The target is ribosome-binding factor A from an Elusimicrobiota bacterium.

Target sequence: MLSNCREIMKTSPYTRAQRIKSLLHREIAKLLYSMKDPRATNVTITEVKLSADLRDATVYYTVYDKNSLEQVKQMFESSKGYIRSKIAEKLALKHAIQLHFVFDKFLERSTNVLFILDKIKNEKDKR

Starting nanobody (VHH), numbered sequentially along the chain: QVQLVESGGGLVQAGDSLRVSCAGSGFTFSDTSMGWFRQAPGKEREFVASISRRGGTKYADSVRGRFTISRDNAESMMYLQMNSLKPEDTAVYYCAALILGGGSSPAGPGIFYWGQGTQVTVSS

Structure prediction before any mutation:
């Protein structure tokens, strides 16, 4: 398997699409952190799916506290244009990728196990 | 770049044992909580086992007593030893890691990374 990034982008199924998906995954989470919006406090990005034409990305997320889910949805609705613009700037893409934020209802309980495990140990240590 | 690569899946008979492995790279392995999830055809991906940074473990009720999760931070490896396998354990097994923000802080978004999965098939 080729280890040359330029060669990989031209000739392998580890393609531009997978590279963009990986960058979106990391950069969206970083941007949410830098926004310092209290509604994003316990959001976890669980998966990013990129369309075949590279113009749409579905960003799946969970929240630690389900009571805050509606506030998180409102945050994404009010901020999605800003987030898209900042991501397009950081990725230097010819076309801005349309972002669709979707609550990950299938993984919500499963992913919370890892999140809760760390929180429970930290609370015990404080006692 | 964060990568999680599973290996060790295969076809076994009911009652057999199998060990699956997850190699992690591109992040500080010892600072992350990790886990195993599985997805059977036509079903939702479900939690199997988790292991914290300090080695604390949790298991789904359906695998408790049969499966053992472990980690080797020096080799950046996580393992799932699966004993007494049943046909209902047939699934794609995914390695997962929770990185940054969500692992140690109440105040930041987390990033949940997935491997590509390894197929485990248990014939009756």
């Amino acid at each position: 398997m080729l280890s040359n990034c330029r060669e990989i982008m031209k000739t392998s199924p580890y393609t531009r699409a997978q590279r963009i998906k990986s960058l979106l995954h990391r950069e969206i989470a970083k941007l949410l952190y830098s926004m310092k919006d209290p509604r994003a406090t316990n959001v976890t990005i669980t998966e990013v799916k990129l369309s075949a034409d590279l113009r749409d990305a579905t960003v799946y997320y969970t929240v630690y506290d389900k009571n805050s889910l509606e506030q998180v949805k409102q945050m994404f609705e009010s901020s999605k244009g800003y987030i898209r613009s900042k991501i397009a700037e950081k990725l230097a893409l010819k076309h801005a990728i349309q972002l669709h934020f979707v609550f990950d209802k299938f993984l919500e309980r499963s992913t919370n196990v890892l999140f809760i495990l760390d929180k429970i140990k930290n609370e015990k240590d404080k006692r | 770049q964060v990568q999680l690569v599973e290996s060790g899946g295969g076809l076994v008979q009911a009652g057999d044992s199998l060990r699956v492995s997850c190699a992690g790279s591109g992040f500080t392995f010892s600072d992350t909580s990790m886990g195993w999830f599985r997805q059977a055809p036509g079903k939702e991906r479900e939690f199997v086992a988790s292991i914290s940074r300090r080695g604390g473990t949790k298991y789904a009720d359906s695998v408790r007593g049969r499966f053992t999760i472990s980690r080797d931070n020096a080799e950046s490896m996580m393992y799932l030893q699966m004993n007494s396998l049943k046909p209902e354990d047939t699934a794609v097994y995914y390695c997962a890691a929770l990185i940054l923000g969500g692992g140690s802080s109440p105040a930041g978004p987390g990033i949940f990374y997935w491997g590509q999965g390894t197929q485990v098939t248990v014939s009756s």

Every structure and binding effect described here is a computational prediction, not a measurement.

## Variant 1: S33A

The S33A form of the binder is predicted to grip the target about as tightly as the starting design, which remains the current lead. The substitution removes a hydroxyl from CDR1. Neither form settles into a reliable pose, so there are no contacts to compare.

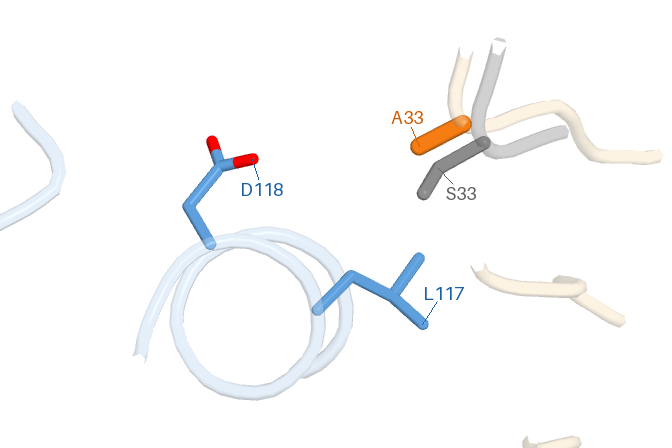
S33A near target L117 and D118, with the old side chain in gray, the new one in orange and target residues in blue. The close-ups each come from a single predicted structure, whose polar contacts are dashed; the text follows the consensus of the predictions, so the two can differ.

## Variant 2: G102S

G102S leaves the binder's modelled hold on the target about as it was and is not kept. Serine adds a small polar side chain at a flexible point in CDR3, but the binder's placement stays uncertain.

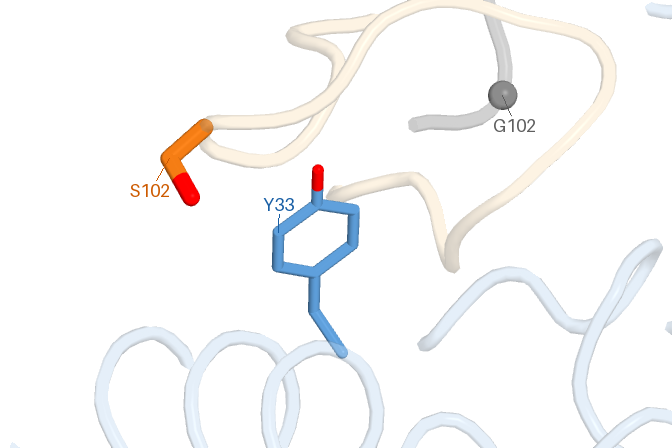
G102S near target Y33, with the old binder laid onto the new pose.

## Variant 3: R54Y

The computed outcome of R54Y for engagement of the target is essentially no change, and the lead stands. This CDR2 position trades a positive charge for an aromatic ring, and neither residue can be assigned a dependable partner.

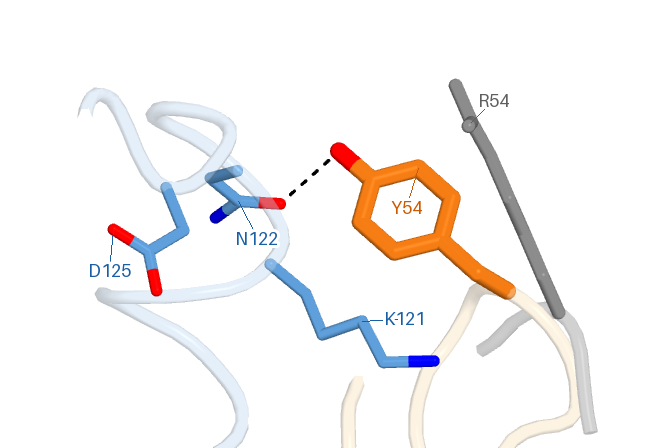
R54Y with target K121, N122 and D125.

## Variant 4: F112K

The F112K variant is expected to bind the target less avidly than the current lead and is dropped. A hydrophobic ring near the end of CDR3 becomes a flexible, charged chain. The position may tolerate charge poorly, but with both poses uncertain, no contacts explain the loss.

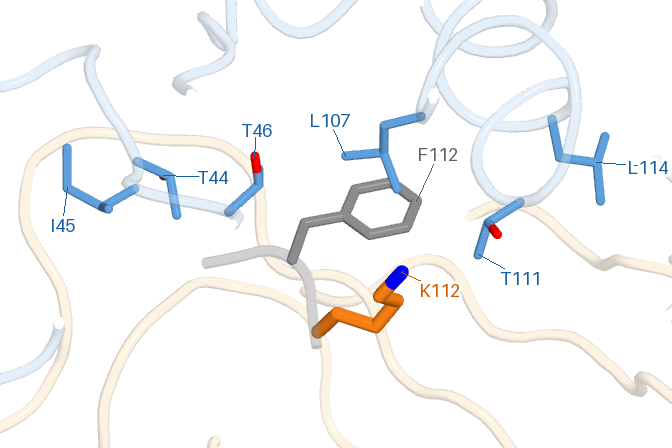
F112K with target T44, I45, T46, L107, T111 and L114.

## Variant 5: L98I

Calculations indicate that L98I is roughly neutral toward complex formation, so L98 stays. The substitution moves the branch point of a hydrophobic CDR3 side chain without changing its size, and the binding geometry remains unresolved.

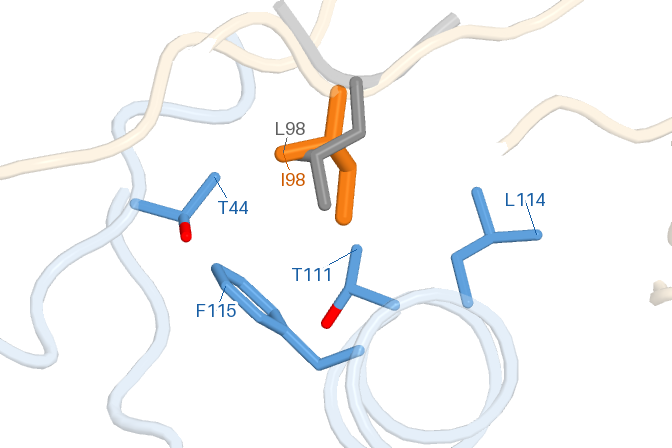
L98I with target T44, T111, L114 and F115.

## Variant 6: P106Q

The P106Q form is predicted to grip the target about as tightly as the current lead. With proline at this CDR3 position the binder has no trustworthy placement, while glutamine just grazes target Y33. So marginal a contact probably adds little, and the substitution is not kept.

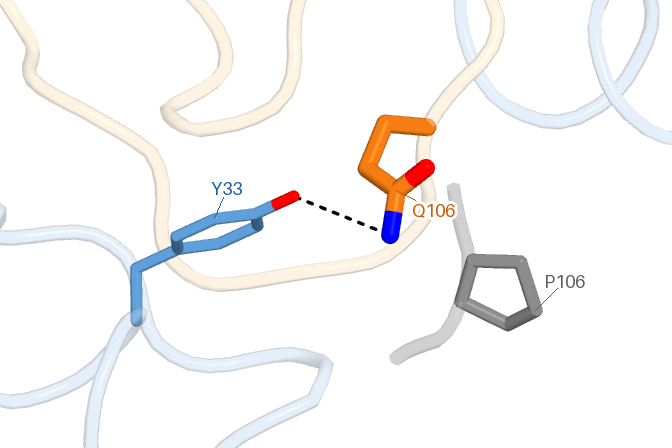
P106Q near target Y33, with the old binder superposed on the new pose.

## Variant 7: G56N

G56N leaves the modelled hold on the target much as it was, and the starting design is still the lead. Asparagine adds a polar amide to CDR2, but neither form docks clearly enough to show what this position contacts.

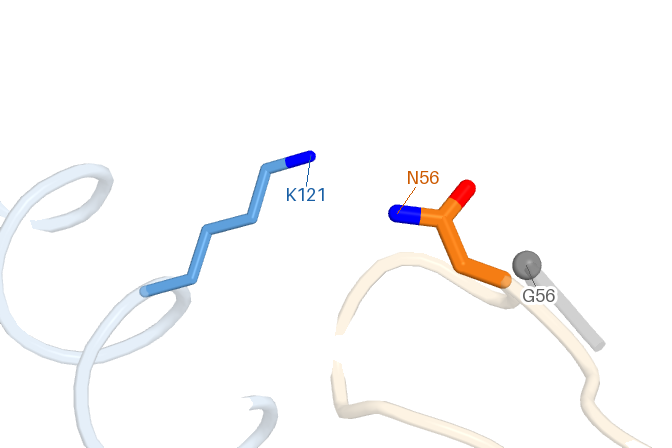
G56N with target K121.

## Variant 8: F112L

The predicted outcome of F112L for engagement of the target is an improvement, and this variant becomes the current lead. The phenylalanine form has no settled pose. With leucine, binder position 112 makes a backbone-to-backbone hydrogen bond with I45 in a target strand and rests against target T46 and the helix residue T111.

A plausible inference is that leucine fits between strand and helix better than a bulky, rigid ring, letting the two backbones meet. Given the loss with lysine, the position appears to suit a nonpolar side chain of moderate size.

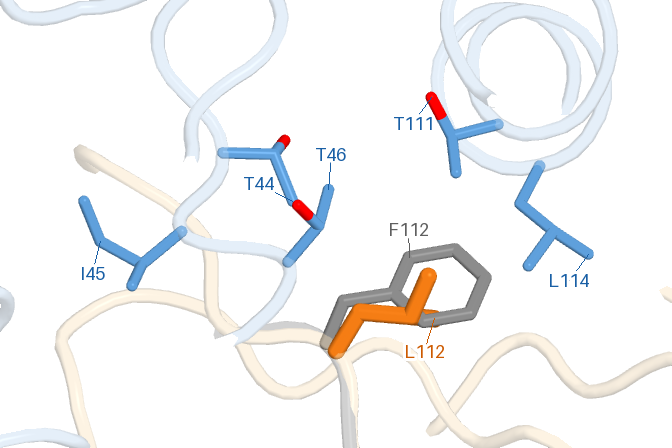
F112L with target T44, I45, T46, T111 and L114.

## Variant 9: S52L

The S52L variant is expected to bind about as well as the current lead and is not carried forward. In CDR2, serine lightly brushes target L117, whereas leucine brushes target D118. Binder framework residue F47 also loses its contact with target V113. The larger side chain apparently finds no hydrophobic surface to bury itself against.

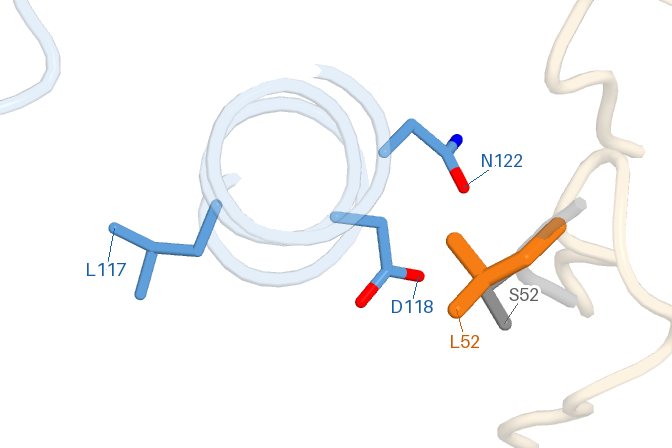
S52L with target L117, D118 and N122.

## Variant 10: I111P

Calculations indicate that I111P disfavors complex formation, so I111 is retained. In the lead, this CDR3 isoleucine lies against H25 and A29 on a target helix. With proline, the binder no longer has a well-defined pose.

Proline removes the branched side chain and constrains the backbone right beside the hydrogen bond from binder L112 to target I45. Either effect could account for the loss, and this variant does not separate them.

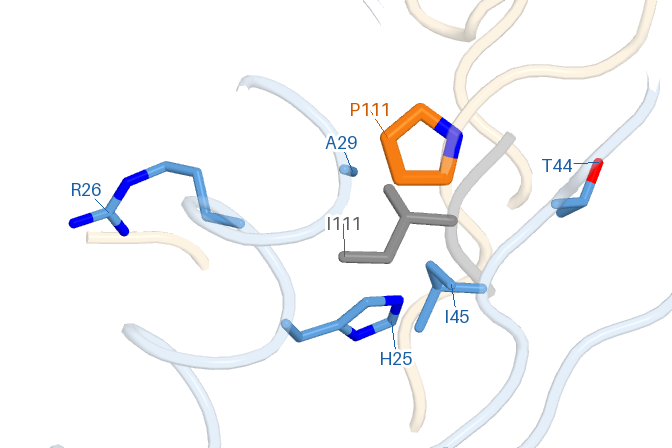
I111P with target H25, R26, A29, T44 and I45.

## Variant 11: A107P

The A107P form is predicted to hold the target about as firmly as the current lead, which is unchanged. Alanine at this CDR3 position only skims target Y33, while proline sits against target F115. The new contact brings no net gain, though proline seems better tolerated here than at position 111.

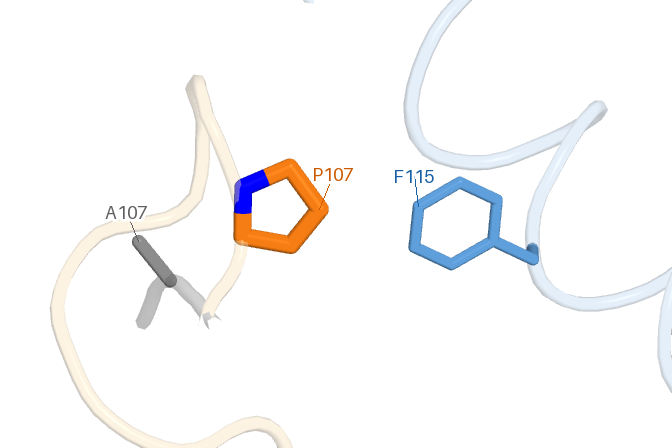
A107P near target F115, with the old binder laid onto the new pose.

## Variant 12: L100F

L100F leaves the binder's modelled hold tighter than that of the current lead, making F112L+L100F the new lead. Leucine at this CDR3 position has no consistent target partner. Phenylalanine reaches target K119, whose long aliphatic stem can offer a ring some nonpolar surface.

The pose also shifts. Binder I111 gains contact with target I45, and binder Y113 with target H25. Binder F37 parts from target S110, binder K58 parts from target V113, and binder R53 loses its salt bridge to target D118. The gain may therefore come from the ring's contact, the repositioning or both.

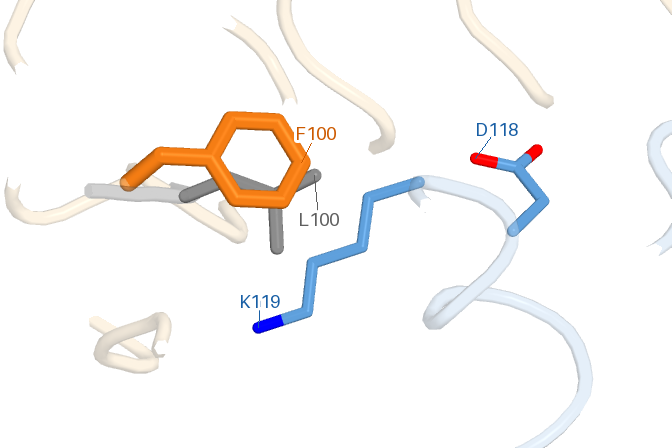
L100F with target D118 and K119.

## Variant 13: R54Y

On the F112L+L100F background, the computed outcome of R54Y is no appreciable change, and arginine stays. Binder R54 makes only glancing contact with target D125, whereas tyrosine lies against target K121. The pose moves, bringing binder F37 and F47 onto target S110 and binder K58 onto target V113. These added contacts do not translate into better predicted binding, so the substitution is as neutral here as in the starting design.

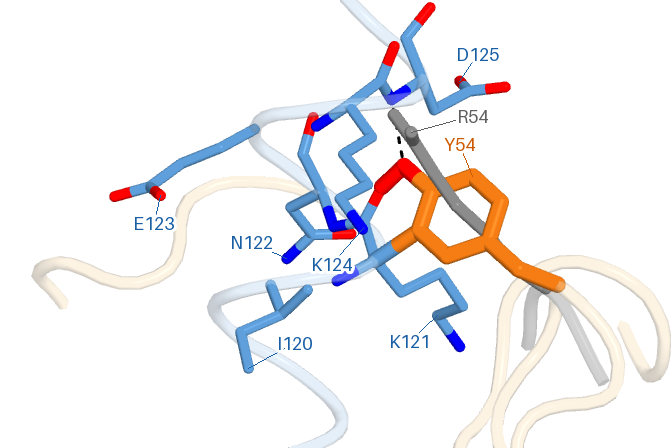
R54Y with target residues I120 through D125, with the old binder superposed on the new pose.

## Variant 14: G101V

The G101V variant is expected to bind far more avidly than the current lead, and F112L+L100F+G101V takes its place. Glycine at this CDR3 position scarcely reaches target A29, K30 and Y33, while valine nestles against all of them. Their methyl group, lysine stem and aromatic ring form a helical patch well suited to a compact hydrophobic residue. Valine probably fills space that glycine leaves empty, and it may also stiffen the loop.

The pose shifts as well. Binder F37 regains target S110, binder R53 hydrogen-bonds to target N122, and binder R54 settles against target D125. The contacts of binder I111 with target I45 and binder Y113 with target H25 are lost, which suggests that neither is essential.

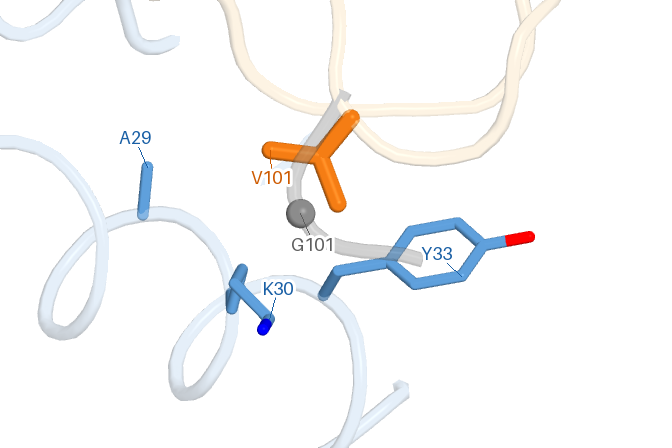
G101V with target A29, K30 and Y33.

## Variant 15: K58Y

Calculations indicate that K58Y is about neutral toward complex formation, and it is not kept. The CDR2 lysine lies across target V113 and L117, while tyrosine contacts only V113. Both side chains can present nonpolar surface to this helix, so the charge seems to matter little.

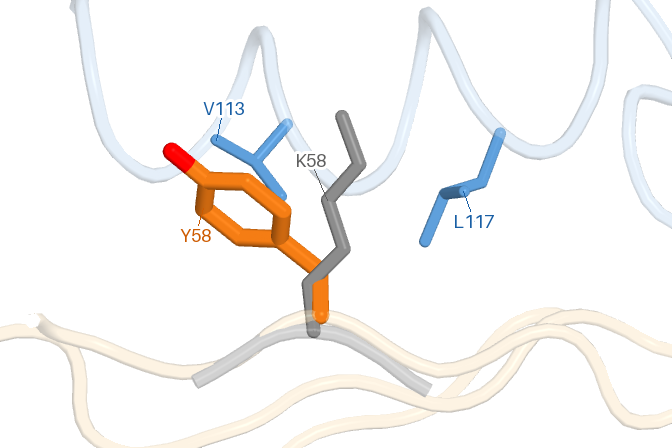
K58Y with target V113 and L117.

## Variant 16: S52T

The S52T form is predicted to grip the target about as tightly as the current lead, so serine stays. In the lead's pose, binder S52 rests against target L117, and threonine does the same. Its extra methyl group finds no new partner.

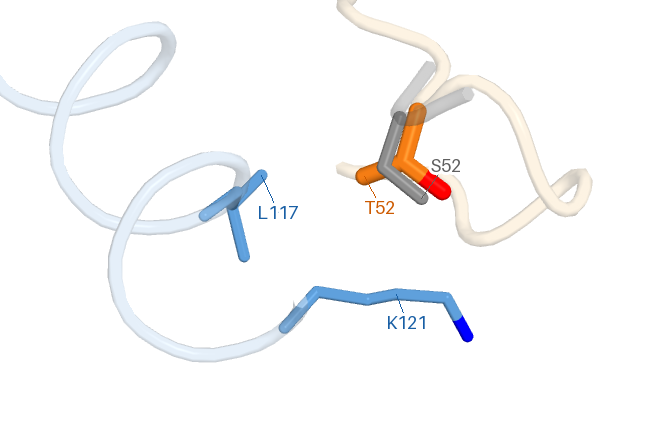
S52T with target L117 and K121.

## The final design

The best design is F112L+L100F+G101V. It is predicted to bind far better than the starting nanobody, with moderate confidence in the modelled interface.

Final sequence: QVQLVESGGGLVQAGDSLRVSCAGSGFTFSDTSMGWFRQAPGKEREFVASISRRGGTKYADSVRGRFTISRDNAESMMYLQMNSLKPEDTAVYYCAALIFVGGSSPAGPGILYWGQGTQVTVSS

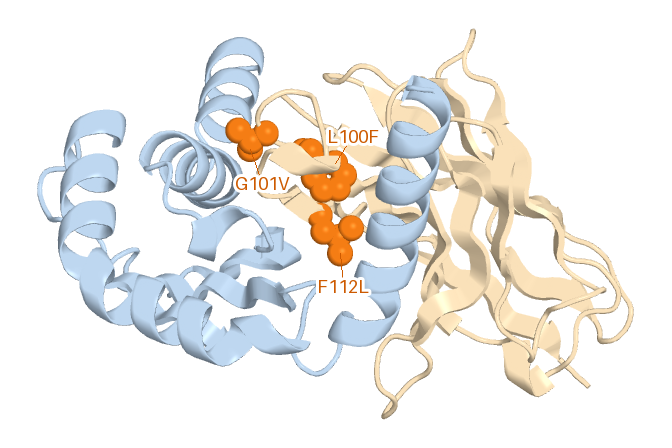
The whole final complex, with the target in pale blue, the binder in pale orange and the side chains that differ from the start as orange spheres.

## What this target wants from a binder

The predictions favor a CDR3 that pairs with the target's strand and sets hydrophobic side chains against the neighboring helices. Binder G110 makes backbone hydrogen bonds with target V43 and I45, and the backbone of binder L112 bonds to target I45 and H25. Position 112 does better with a medium aliphatic side chain than with phenylalanine or lysine. Nearby, binder I111 covers target H25 and A29, and binder P109 meets target L32 and Y33.

The largest predicted gain comes from a compact hydrophobic valine at binder position 101, facing target A29, K30 and Y33. Position 100 favors phenylalanine over leucine, although its partner depends on the pose: target K119 at first and target F115 in the final model. Binder L98 adds nonpolar contact with target L114 and F115.

The framework also contributes. Binder F37 meets target L107, S110 and L114, binder E44 meets target F106, and binder F47 meets target V113. Binder W114 lies against target L107 and hydrogen-bonds to the backbone of target T46. Farther along the target helix the interface turns polar, with hydrogen bonds from binder S33 to target D118 and binder R53 to target N122, and a salt bridge from binder R54 to target D125. None of these framework or polar residues is varied in the final background, so their individual value is uncertain.

The predictions argue against lysine at binder position 112, proline at 111 and leaving glycine at 101. The substitutions tried in CDR1 and CDR2 make little difference, even when they add contacts. What the models reward is well-fitted nonpolar side chains in CDR3, with its backbone pairing to the target strand intact.